Student: This site on Fusobacterium thioredoxin mixes an exposed tryptophan and other nonpolar groups with open backbone, a glutamate and several lysines. How can a nanobody cover the greasy parts while satisfying the polar ones?

The target is: MSGVIHLNESSFSEDLLQNHEKVLINFWAEWCGPCKFVNHILEELAQEENLIICLINVDKNPKLMQKFQIETIPNVLLYSHGKLIEQVKKLDKLIMKEEIRKKILA

The starting nanobody is: QVQLVESGGGSVQAGGSLRLSCVASGDTFRISQMGWFRQAPGKEREGVAALYLAARRAYYADSVKGRFTVSLDNAKNTVYLQMNSLKPEDTALYYCAASFDPDFVSRRPEDYDYWGQGTQVTVSA

Predicted complex (target, then binder):
């Protein structure tokens, strides 16, 4: 299954992460231009690859920010079968999509 | 090259207020974000707030949210940290920092390249 899900504090569950081979989470904000660029890239990847994209708005979900201890946005987390395998914080815009694709397919 | 100078530190009783200032000079037009950091004795430096200049929005640590406010005076190249309802655990050396990287907003010290000398804040019970 692939697609884009906007998560909030009532819809987040560990089962979502455990029940899928690859899940990407991006923490973002409406005022954060670079965050929206990353969201766009991830939405494109979801159309091209078999993966789930979760978007968490930091202004609407402060408890999730605290739970994941997010100090930087955008912040992309890659989960495999419920286990965090990589946290990707600084991405070069020119190569970002292909760098993320490599991590998904690794 | 950017130079940052903090001021406004001092001693205050719990419940009190202080306002820190950070004056930036040099290549200030290249600054994408400015941060306030603090370091208590024996502890690692931690991010207090990050101001993303393009949006004029600040991203606060949970421990200070609602009590501390960042503001910007572009005409003076000065960023302020207004600290209200101070607690003894806010005692630390406070630093201003700057980053030129526009591609993220961060409260992590390792994401900042230019630092001030620090100004001491002491909050007594």
């Amino acid at each position: 299954m692939s697609g884009v899900i906007h998560l909030n504090e009532s819809s987040f569950s560990e089962d979502l992460l455990q029940n899928h081979e690859k899940v990407l989470i991006n923490f973002w904000a409406e005022w954060c231009g670079p965050c929206k660029f990353v969201n766009h890239i991830l939405e494109e990847l979801a159309q091209e690859e078999n993966l789930i994209i979760c978007l968490i708005n930091v202004d609407k979900n402060p408890k999730l920010m605290q739970k994941f201890q997010i100090e930087t946005i955008p912040n992309v987390l890659l989960y495999s079968h419920g286990k965090l395998i990589e946290q990707v914080k600084k991405l070069d815009k020119l190569i970002m999509k292909e760098e993320i694709r490599k991590k998904i397919l690794a | 090259q950017v130079q940052l100078v903090e001021s406004g530190g001092g001693s205050v009783q719990a419940g009190g207020s202080l306002r820190l200032s950070c004056v930036a000079s040099g290549d200030t037009f290249r600054i994408s974000q400015m941060g306030w950091f603090r370091q208590a004795p024996g502890k690692e430096r931690e991010g207090v707030a990050a101001l993303y200049l393009a949006a004029r929005r600040a991203y606060y640590a949970d421990s200070v949210k609602g009590r501390f406010t960042v503001s910007l005076d572009n005409a003076k190249n000065t960023v302020y940290l207004q600290m209200n309802s101070l607690k003894p655990e806010d005692t630390a050396l406070y630093y201003c920092a700057a980053s030129f990287d526009p591609d993220f907003v961060s409260r992590r010290p390792e994401d900042y390249d230019y630092w001030g000398q620090g100004t001491q804040v002491t909050v007594s019970a």

Tutor: Its CDR2 loop lies against the target's Trp31 and Met65, while CDR3 follows the target's Ile70 to Ile73 and reaches Lys89, Lys90 and Lys93. Numbering is sequential along each chain, with no antibody scheme. Every structure and binding outcome here is computed, not measured. Each candidate adds substitutions to the best design so far and is compared with it.

Student: The binder's Arg107 lies against the target's Glu71 and hydrogen bonds to the backbone of Ile70 and Glu71. How does R107I look for binding?

Tutor: Very poor; predicted binding deteriorates sharply, and no reliable complex emerges. Isoleucine lacks arginine's reach and charge, which this design may depend on beside the glutamate.

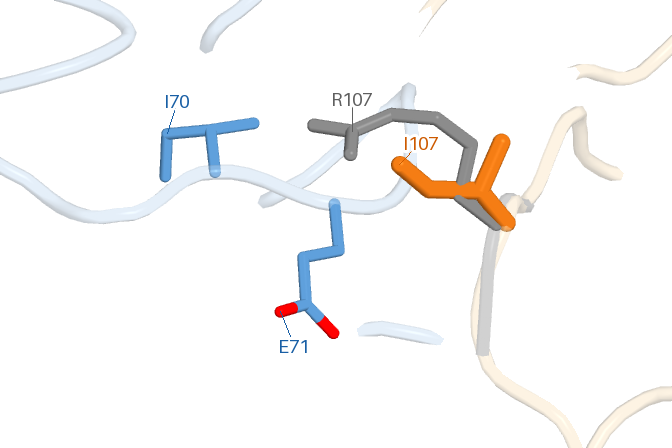
R107I near the target's Ile70 and Glu71, with the old side chain gray, the new one orange and target residues blue. Here and below, any dashes link polar atoms that lie close in one sampled model; some don't hold up in repeat predictions, and the text doesn't count them.

Student: The binder's Arg57 rests on the target's Trp31. Assess whether R57H damages binding.

Tutor: It doesn't; predicted binding is about stable. Histidine keeps the packing and adds a hydrogen bond to Trp31. Two hydrogen bonds appear elsewhere, but the binder's Tyr59 loses its contacts, so gains and losses may cancel. Arg57 stays.

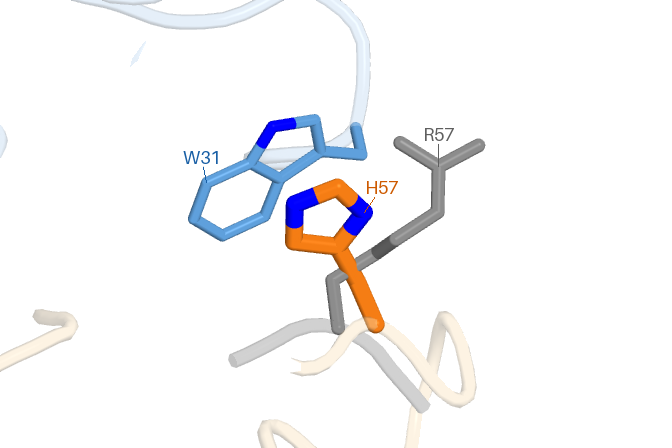
R57H beside the target's Trp31.

Student: The binder's Asp101 has no steady target contact, while Arg107 holds the target's Ile70 and Glu71. True or false: D101N with R107L makes a weaker binder.

Tutor: True, it is predicted to be far weaker, with no dependable placement on the target. Losing arginine again is a plausible cause, but Asp101 loses its charge too, and the effects can't be separated.

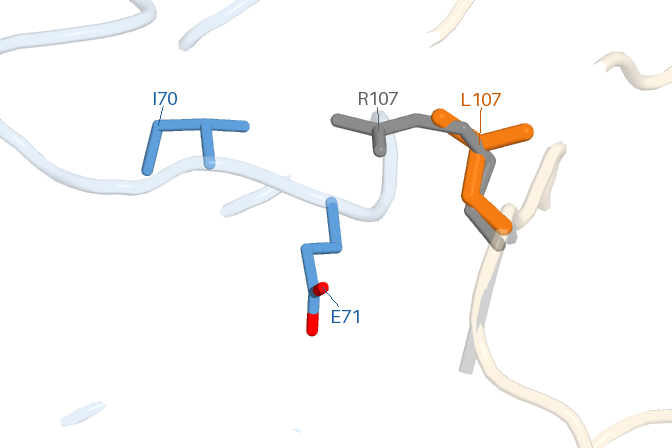
R107L near the target's Ile70 and Glu71.

Student: The binder's Arg57 touches Trp31, and its Asp111 forms a salt bridge with the target's Lys90. Does R57K with D111F improve binding, or is it a liability?

Tutor: It improves predicted binding, and both substitutions carry forward. Lys57 still lies on Trp31, and Phe111 meets the target's Thr72. The binder's Phe104 gains the target's Pro74, while its Arg108 leaves the like-charged Lys89 and forms a salt bridge with Glu71. Better charge pairing may outweigh the lost bridge, though neither substitution earns the credit alone.

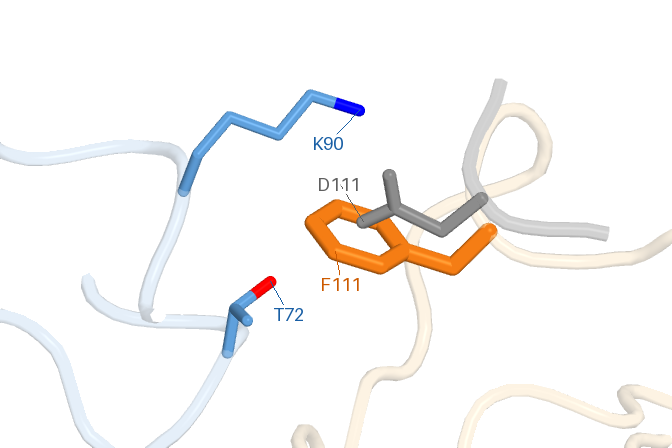
D111F with the target's Thr72 and Lys90.

Student: The binder's Asp103 forms a salt bridge with the target's Lys93, and Ser106 hydrogen bonds to the target's Thr72. Good or bad for binding: D103G with S106T?

Tutor: Bad, by the prediction. Thr106 preserves serine's contacts, but Gly103 only grazes the target, and the binder's Phe111 leaves Thr72. The missing salt bridge is the likelier cause, although this pair doesn't isolate it.

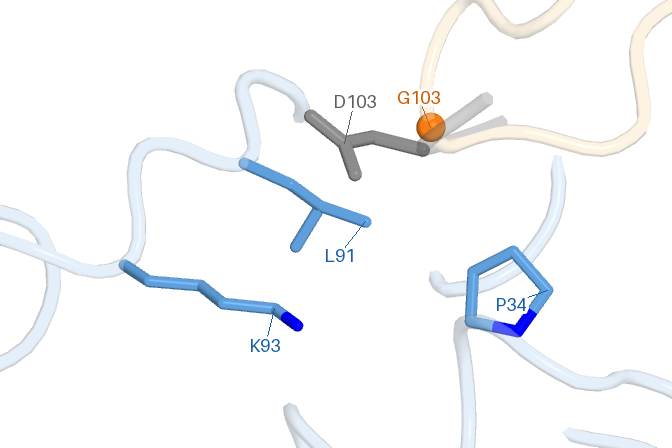
D103G among the target's Pro34, Leu91 and Lys93.

Student: The binder's Tyr52 sits against the target's Trp31. Explain briefly how Y52F changes binding.

Tutor: It erodes predicted binding. Phenylalanine still meets Trp31, and the binder's Ala55 regains contact there, so the contacts don't explain why losing the hydroxyl matters.

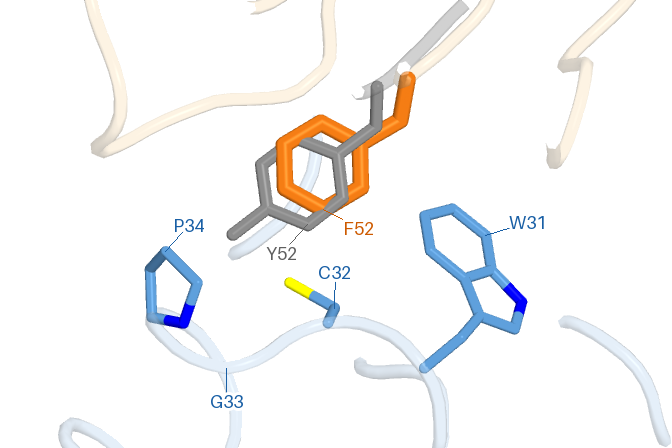
Y52F beside the target's Trp31, Cys32, Gly33 and Pro34.

Student: The binder's Val105 touches Trp31 and makes a backbone hydrogen bond with the target's Ile73. How does V105D look?

Tutor: Very poor; predicted binding falls steeply, and the binder has no convincing position. A carboxylate against tryptophan would probably shed water without finding a compensating partner.

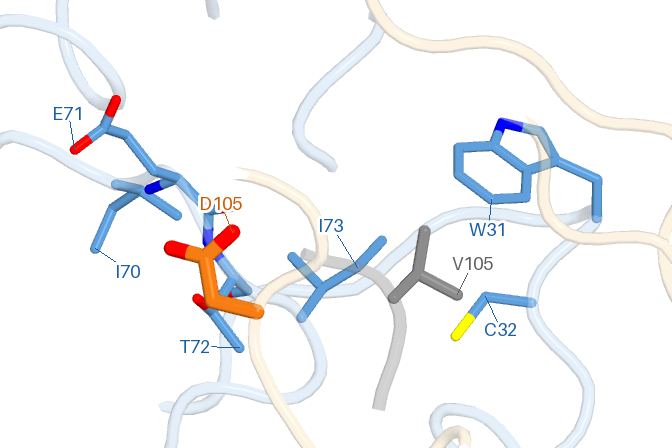
V105D laid onto the earlier design's pose, near the target's Trp31 and Ile73.

Student: The binder's Phe104 covers the target's Thr72, Pro74 and Lys89, and Phe111 also touches Thr72. Assess whether F104L with F111D damages binding.

Tutor: It does; predicted binding suffers. Leu104 reaches only Thr72, and Asp111 hardly does. The binder's Arg107 and Arg108 both lose salt bridges to Glu71, and Arg108 again approaches Lys89. Poorer charge pairing could explain the decline, but neither substitution can be blamed alone.

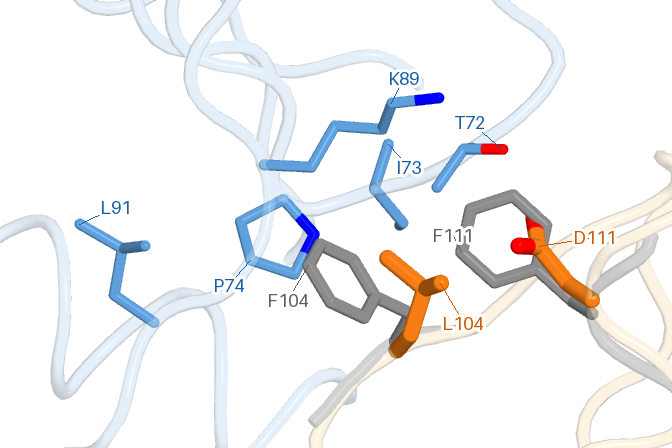
F104L and F111D near the target's Thr72, Pro74 and Lys89.

Student: Back to the binder's Asp103, paired with the target's Lys93. True or false: D103V makes a weaker binder.

Tutor: True, it is expected to be weaker. Valine finds the target's Leu91, but the salt bridge goes, as do the contacts of the binder's Tyr59. A small nonpolar contact seems a poor exchange for that charge pair.

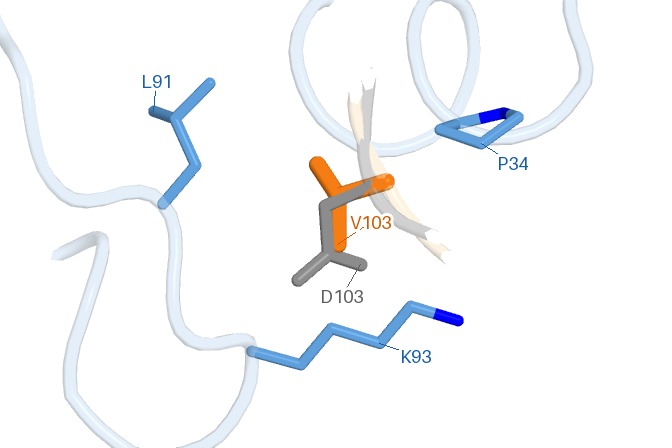
D103V among the target's Pro34, Leu91 and Lys93.

Student: The binder's Val105 lies on Trp31 and bonds to Ile73's backbone. Does V105L improve binding, or is it a liability?

Tutor: It's a predicted liability. Leucine keeps both contacts, but the binder's Tyr59 shifts from the target's Ile70 and Glu71 toward Trp31 and Val58. The longer side chain may crowd its neighbors, suggesting that shape matters as well as hydrophobicity.

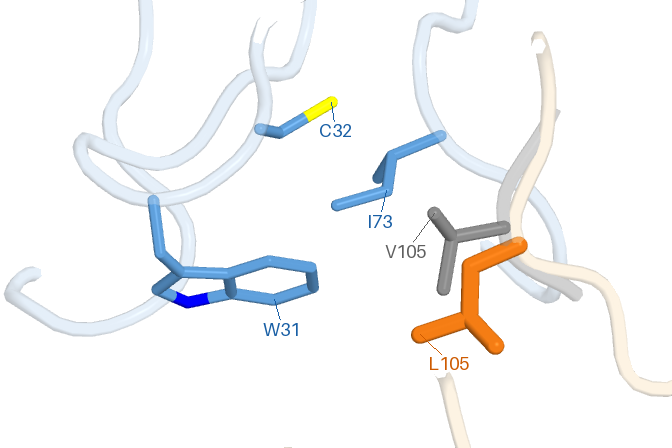
V105L beside the target's Trp31, Cys32 and Ile73.

Student: The binder's Arg107 now has a salt bridge with the target's Glu71, besides packing and a backbone bond. Good or bad in this design: R107I?

Tutor: Very bad for predicted binding, with no trustworthy arrangement of the two proteins. Isoleucine could in principle keep the backbone bond, but it can't form the salt bridge, which may help steady this version of the loop.

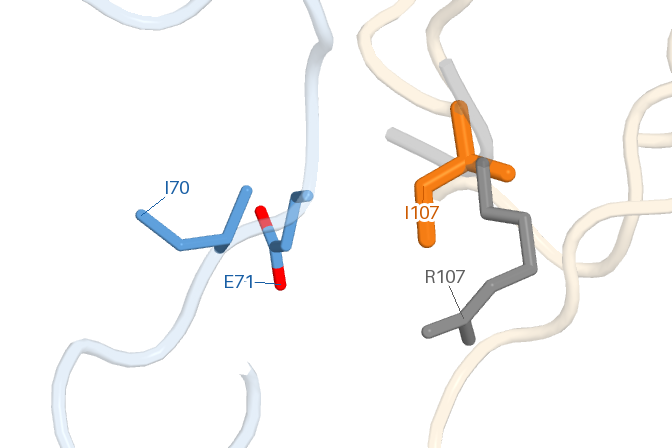
R107I near the target's Ile70 and Glu71.

Student: The binder's Phe104 touches Thr72, Pro74 and Lys89, and its Arg108 pairs with the target's Glu71. Explain how F104W with R108Y changes binding.

Tutor: It severely erodes predicted binding, leaving the complex uncertain. Tryptophan may be too bulky, and tyrosine removes a charge partner for Glu71; either or both could be responsible.

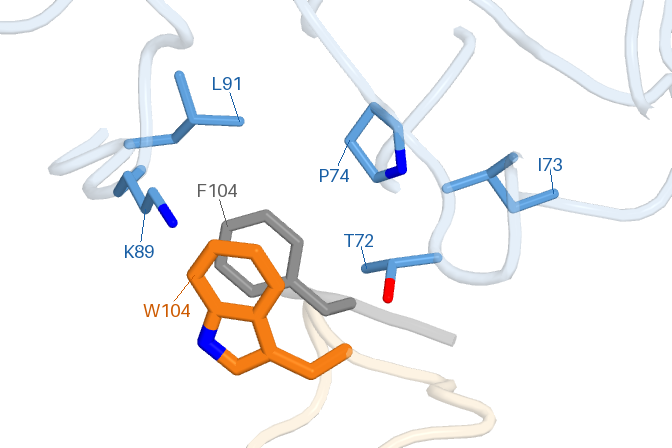
F104W laid onto the earlier design's pose, near the target's Thr72, Pro74 and Lys89.

Student: The binder's Ser106 hydrogen bonds to the target's Thr72, and Arg107 engages Glu71. How does S106L with R107Y look?

Tutor: Very poor; computed binding drops greatly, and no credible docking remains. The pair removes a hydroxyl and a charge while placing bulky groups against a polar stretch, so the individual costs are unclear.

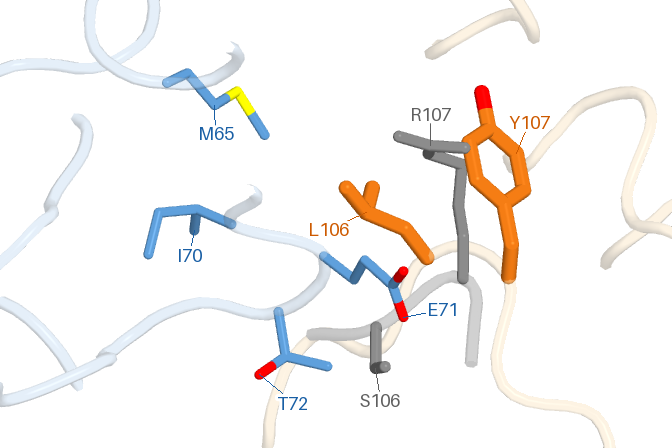
S106L and R107Y near the target's Met65, Ile70, Glu71 and Thr72.

Student: The binder's Val105 contacts Trp31 and Ile73, and Arg107 pairs with Glu71. Assess whether V105F with R107E damages binding.

Tutor: It does; predicted binding suffers badly, and the binder can't be placed with confidence. Phenylalanine may overfill valine's space, while the new glutamate would be expected to repel the target's Glu71.

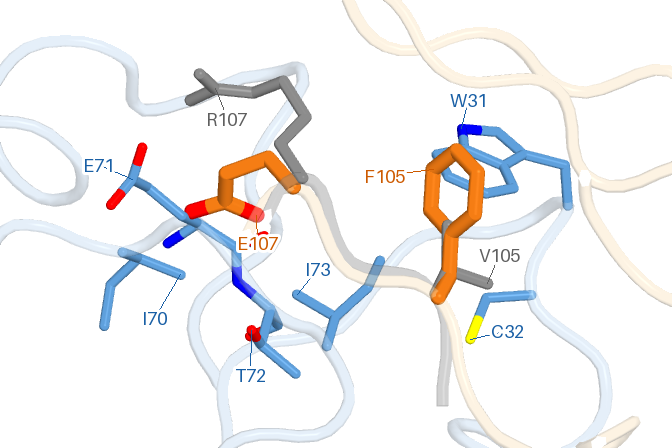
V105F and R107E laid onto the earlier design's pose, near the target's Trp31, Glu71 and Ile73.

Student: The binder's Asp103 both packs against and pairs with the target's Lys93. True or false: D103E makes a weaker binder.

Tutor: True, it is modelled as weaker. Glutamate retains the salt bridge but loses the packing. Charge alone seems insufficient; the shorter aspartate may hold the pair in better geometry.

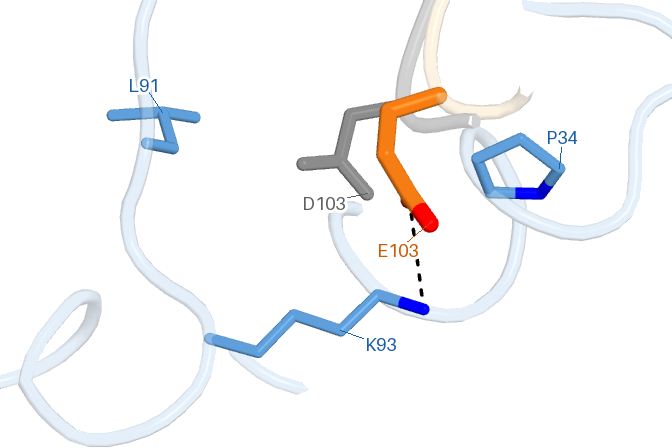
D103E among the target's Pro34, Leu91 and Lys93.

Student: The binder's Tyr59 touches the target's Met65 and Glu71 and hydrogen bonds to Ile70's backbone. Does Y59I improve binding, or is it a liability?

Tutor: It improves predicted binding and joins the best design so far. Isoleucine gives up the hydrogen bond but contacts both Trp31 and Met65. The binder's Ala55 returns to Trp31, and Val105 now packs against Ile73. A compact hydrophobic side chain probably lets these nonpolar surfaces fit together more closely.

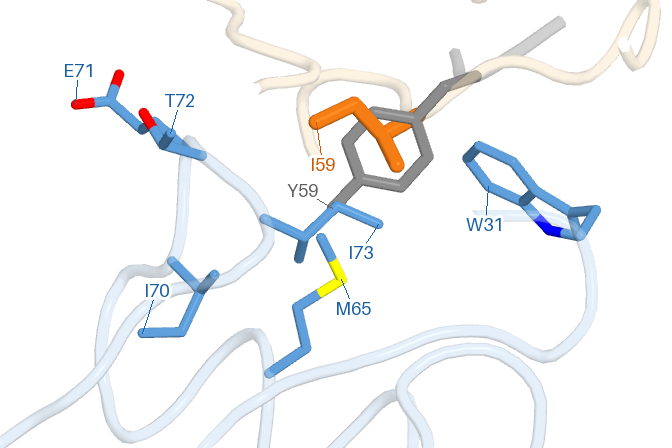
Y59I near the target's Trp31, Met65, Ile70 and Glu71.

Student: The binder's Asp103 pairs with Lys93, and Phe104 now spans the target's Thr72, Pro74, Lys89, Lys90 and Leu91. Good or bad: D103P with F104Y?

Tutor: Bad for predicted binding. Pro103 only brushes the target's prolines, and Tyr104 keeps just Thr72 and Lys90. The binder's Val105 no longer packs on Ile73, nor Phe111 on Thr72. Losing aspartate fits the earlier declines at 103, though tyrosine may contribute.

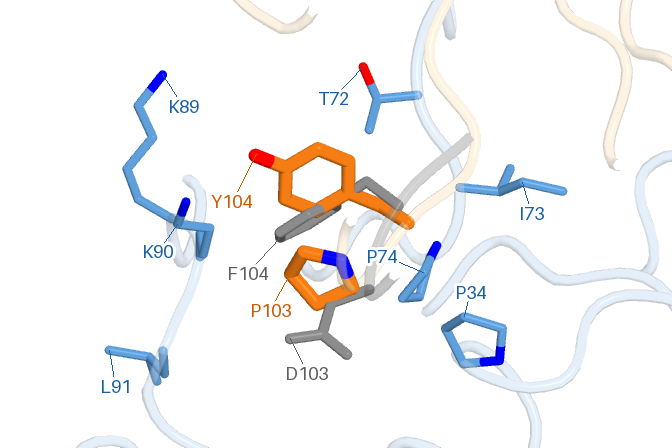
D103P and F104Y near the target's Pro34, Thr72, Pro74, Lys90 and Lys93.

Student: The binder's Met34, in CDR1, has no steady target contact, while Phe104 has that broad footprint. Explain how M34I with F104L changes binding.

Tutor: It boosts predicted binding, and both substitutions are kept. Ile34 stays off the target, Leu104 touches only Thr72 and Lys90, and the packing of Val105 on Ile73 and Phe111 on Thr72 disappears. The contacts don't explain the gain. Ile34 might support the loops from within, but leucine at 104 has appeared in both a worse pair and a better one, so credit remains open.

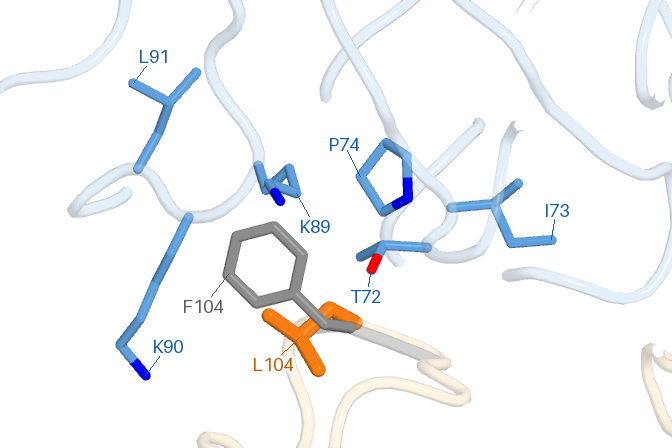
F104L near the target's Thr72, Pro74, Lys89, Lys90 and Leu91.

Student: The binder's Phe29 has no steady target contact, and Arg107 still has its packing, backbone bond and salt bridge with Glu71. How does F29S with R107I look?

Tutor: Unremarkable, with predicted binding about unchanged, so neither is kept. Ser29 stays clear of the target. Ile107 retains the packing and backbone bond, and the binder's Ser106 adds a hydrogen bond to Glu71's backbone. Arginine's importance thus seems to depend on context: Ser29 or the substitutions adopted meanwhile may let the loop hold without it.

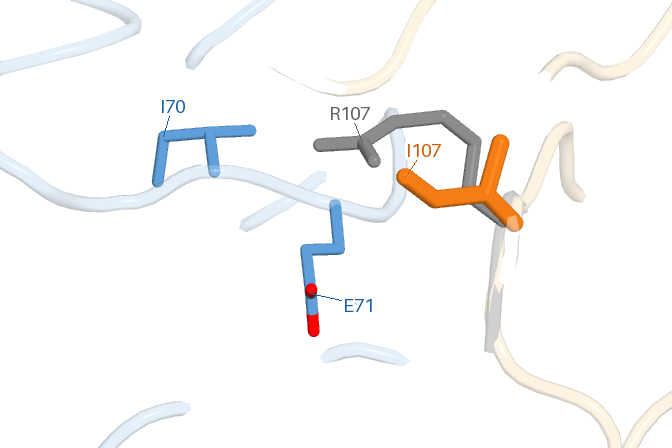
R107I near the target's Ile70 and Glu71.

Student: Which design is best overall?

Tutor: The one carrying M34I, R57K, Y59I, F104L and D111F. It has a confidently modelled interface and is predicted to bind far better than the start.

Its sequence is: QVQLVESGGGSVQAGGSLRLSCVASGDTFRISQIGWFRQAPGKEREGVAALYLAARKAIYADSVKGRFTVSLDNAKNTVYLQMNSLKPEDTALYYCAASFDPDLVSRRPEFYDYWGQGTQVTVSA

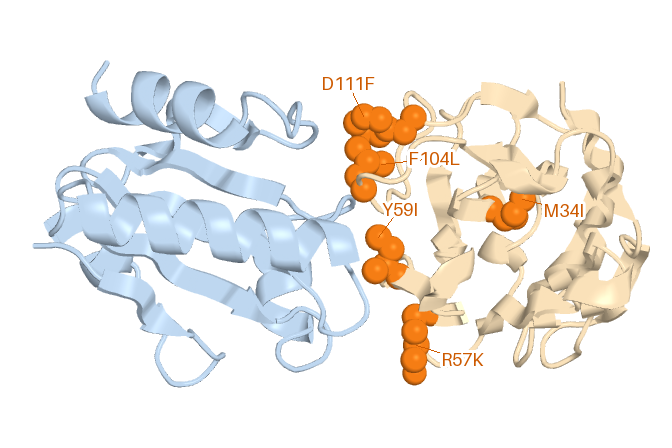
The final complex, with the target pale blue, the binder pale orange and side chains that differ from the start as orange spheres.

Student: So what does this target want from a binder?

Tutor: The predictions favor a close-fitting cover for the target's Trp31, made by the binder's Tyr52, Ala55, Lys57, Ile59 and Val105. Position 52 prefers tyrosine to phenylalanine, 57 tolerates some variety, and 59 benefits from a compact hydrophobe that also reaches Met65.

Along the target's Glu71 to Ile73, they favor backbone hydrogen bonds from binder positions 105 and 107, with a small hydroxyl side chain at 106 for Thr72. Leucine or phenylalanine at 104 can cover Thr72 and Lys90. Around this core, charges are best matched: the binder's Arg107 and Arg108 with Glu71, Asp101 with Lys90, and Asp103 with Lys93.

The predictions argue against charge or extra bulk at 105, and against replacing Asp103, even with glutamate. Arginine remains the safer choice at 107, since its loss is tolerated in only one setting.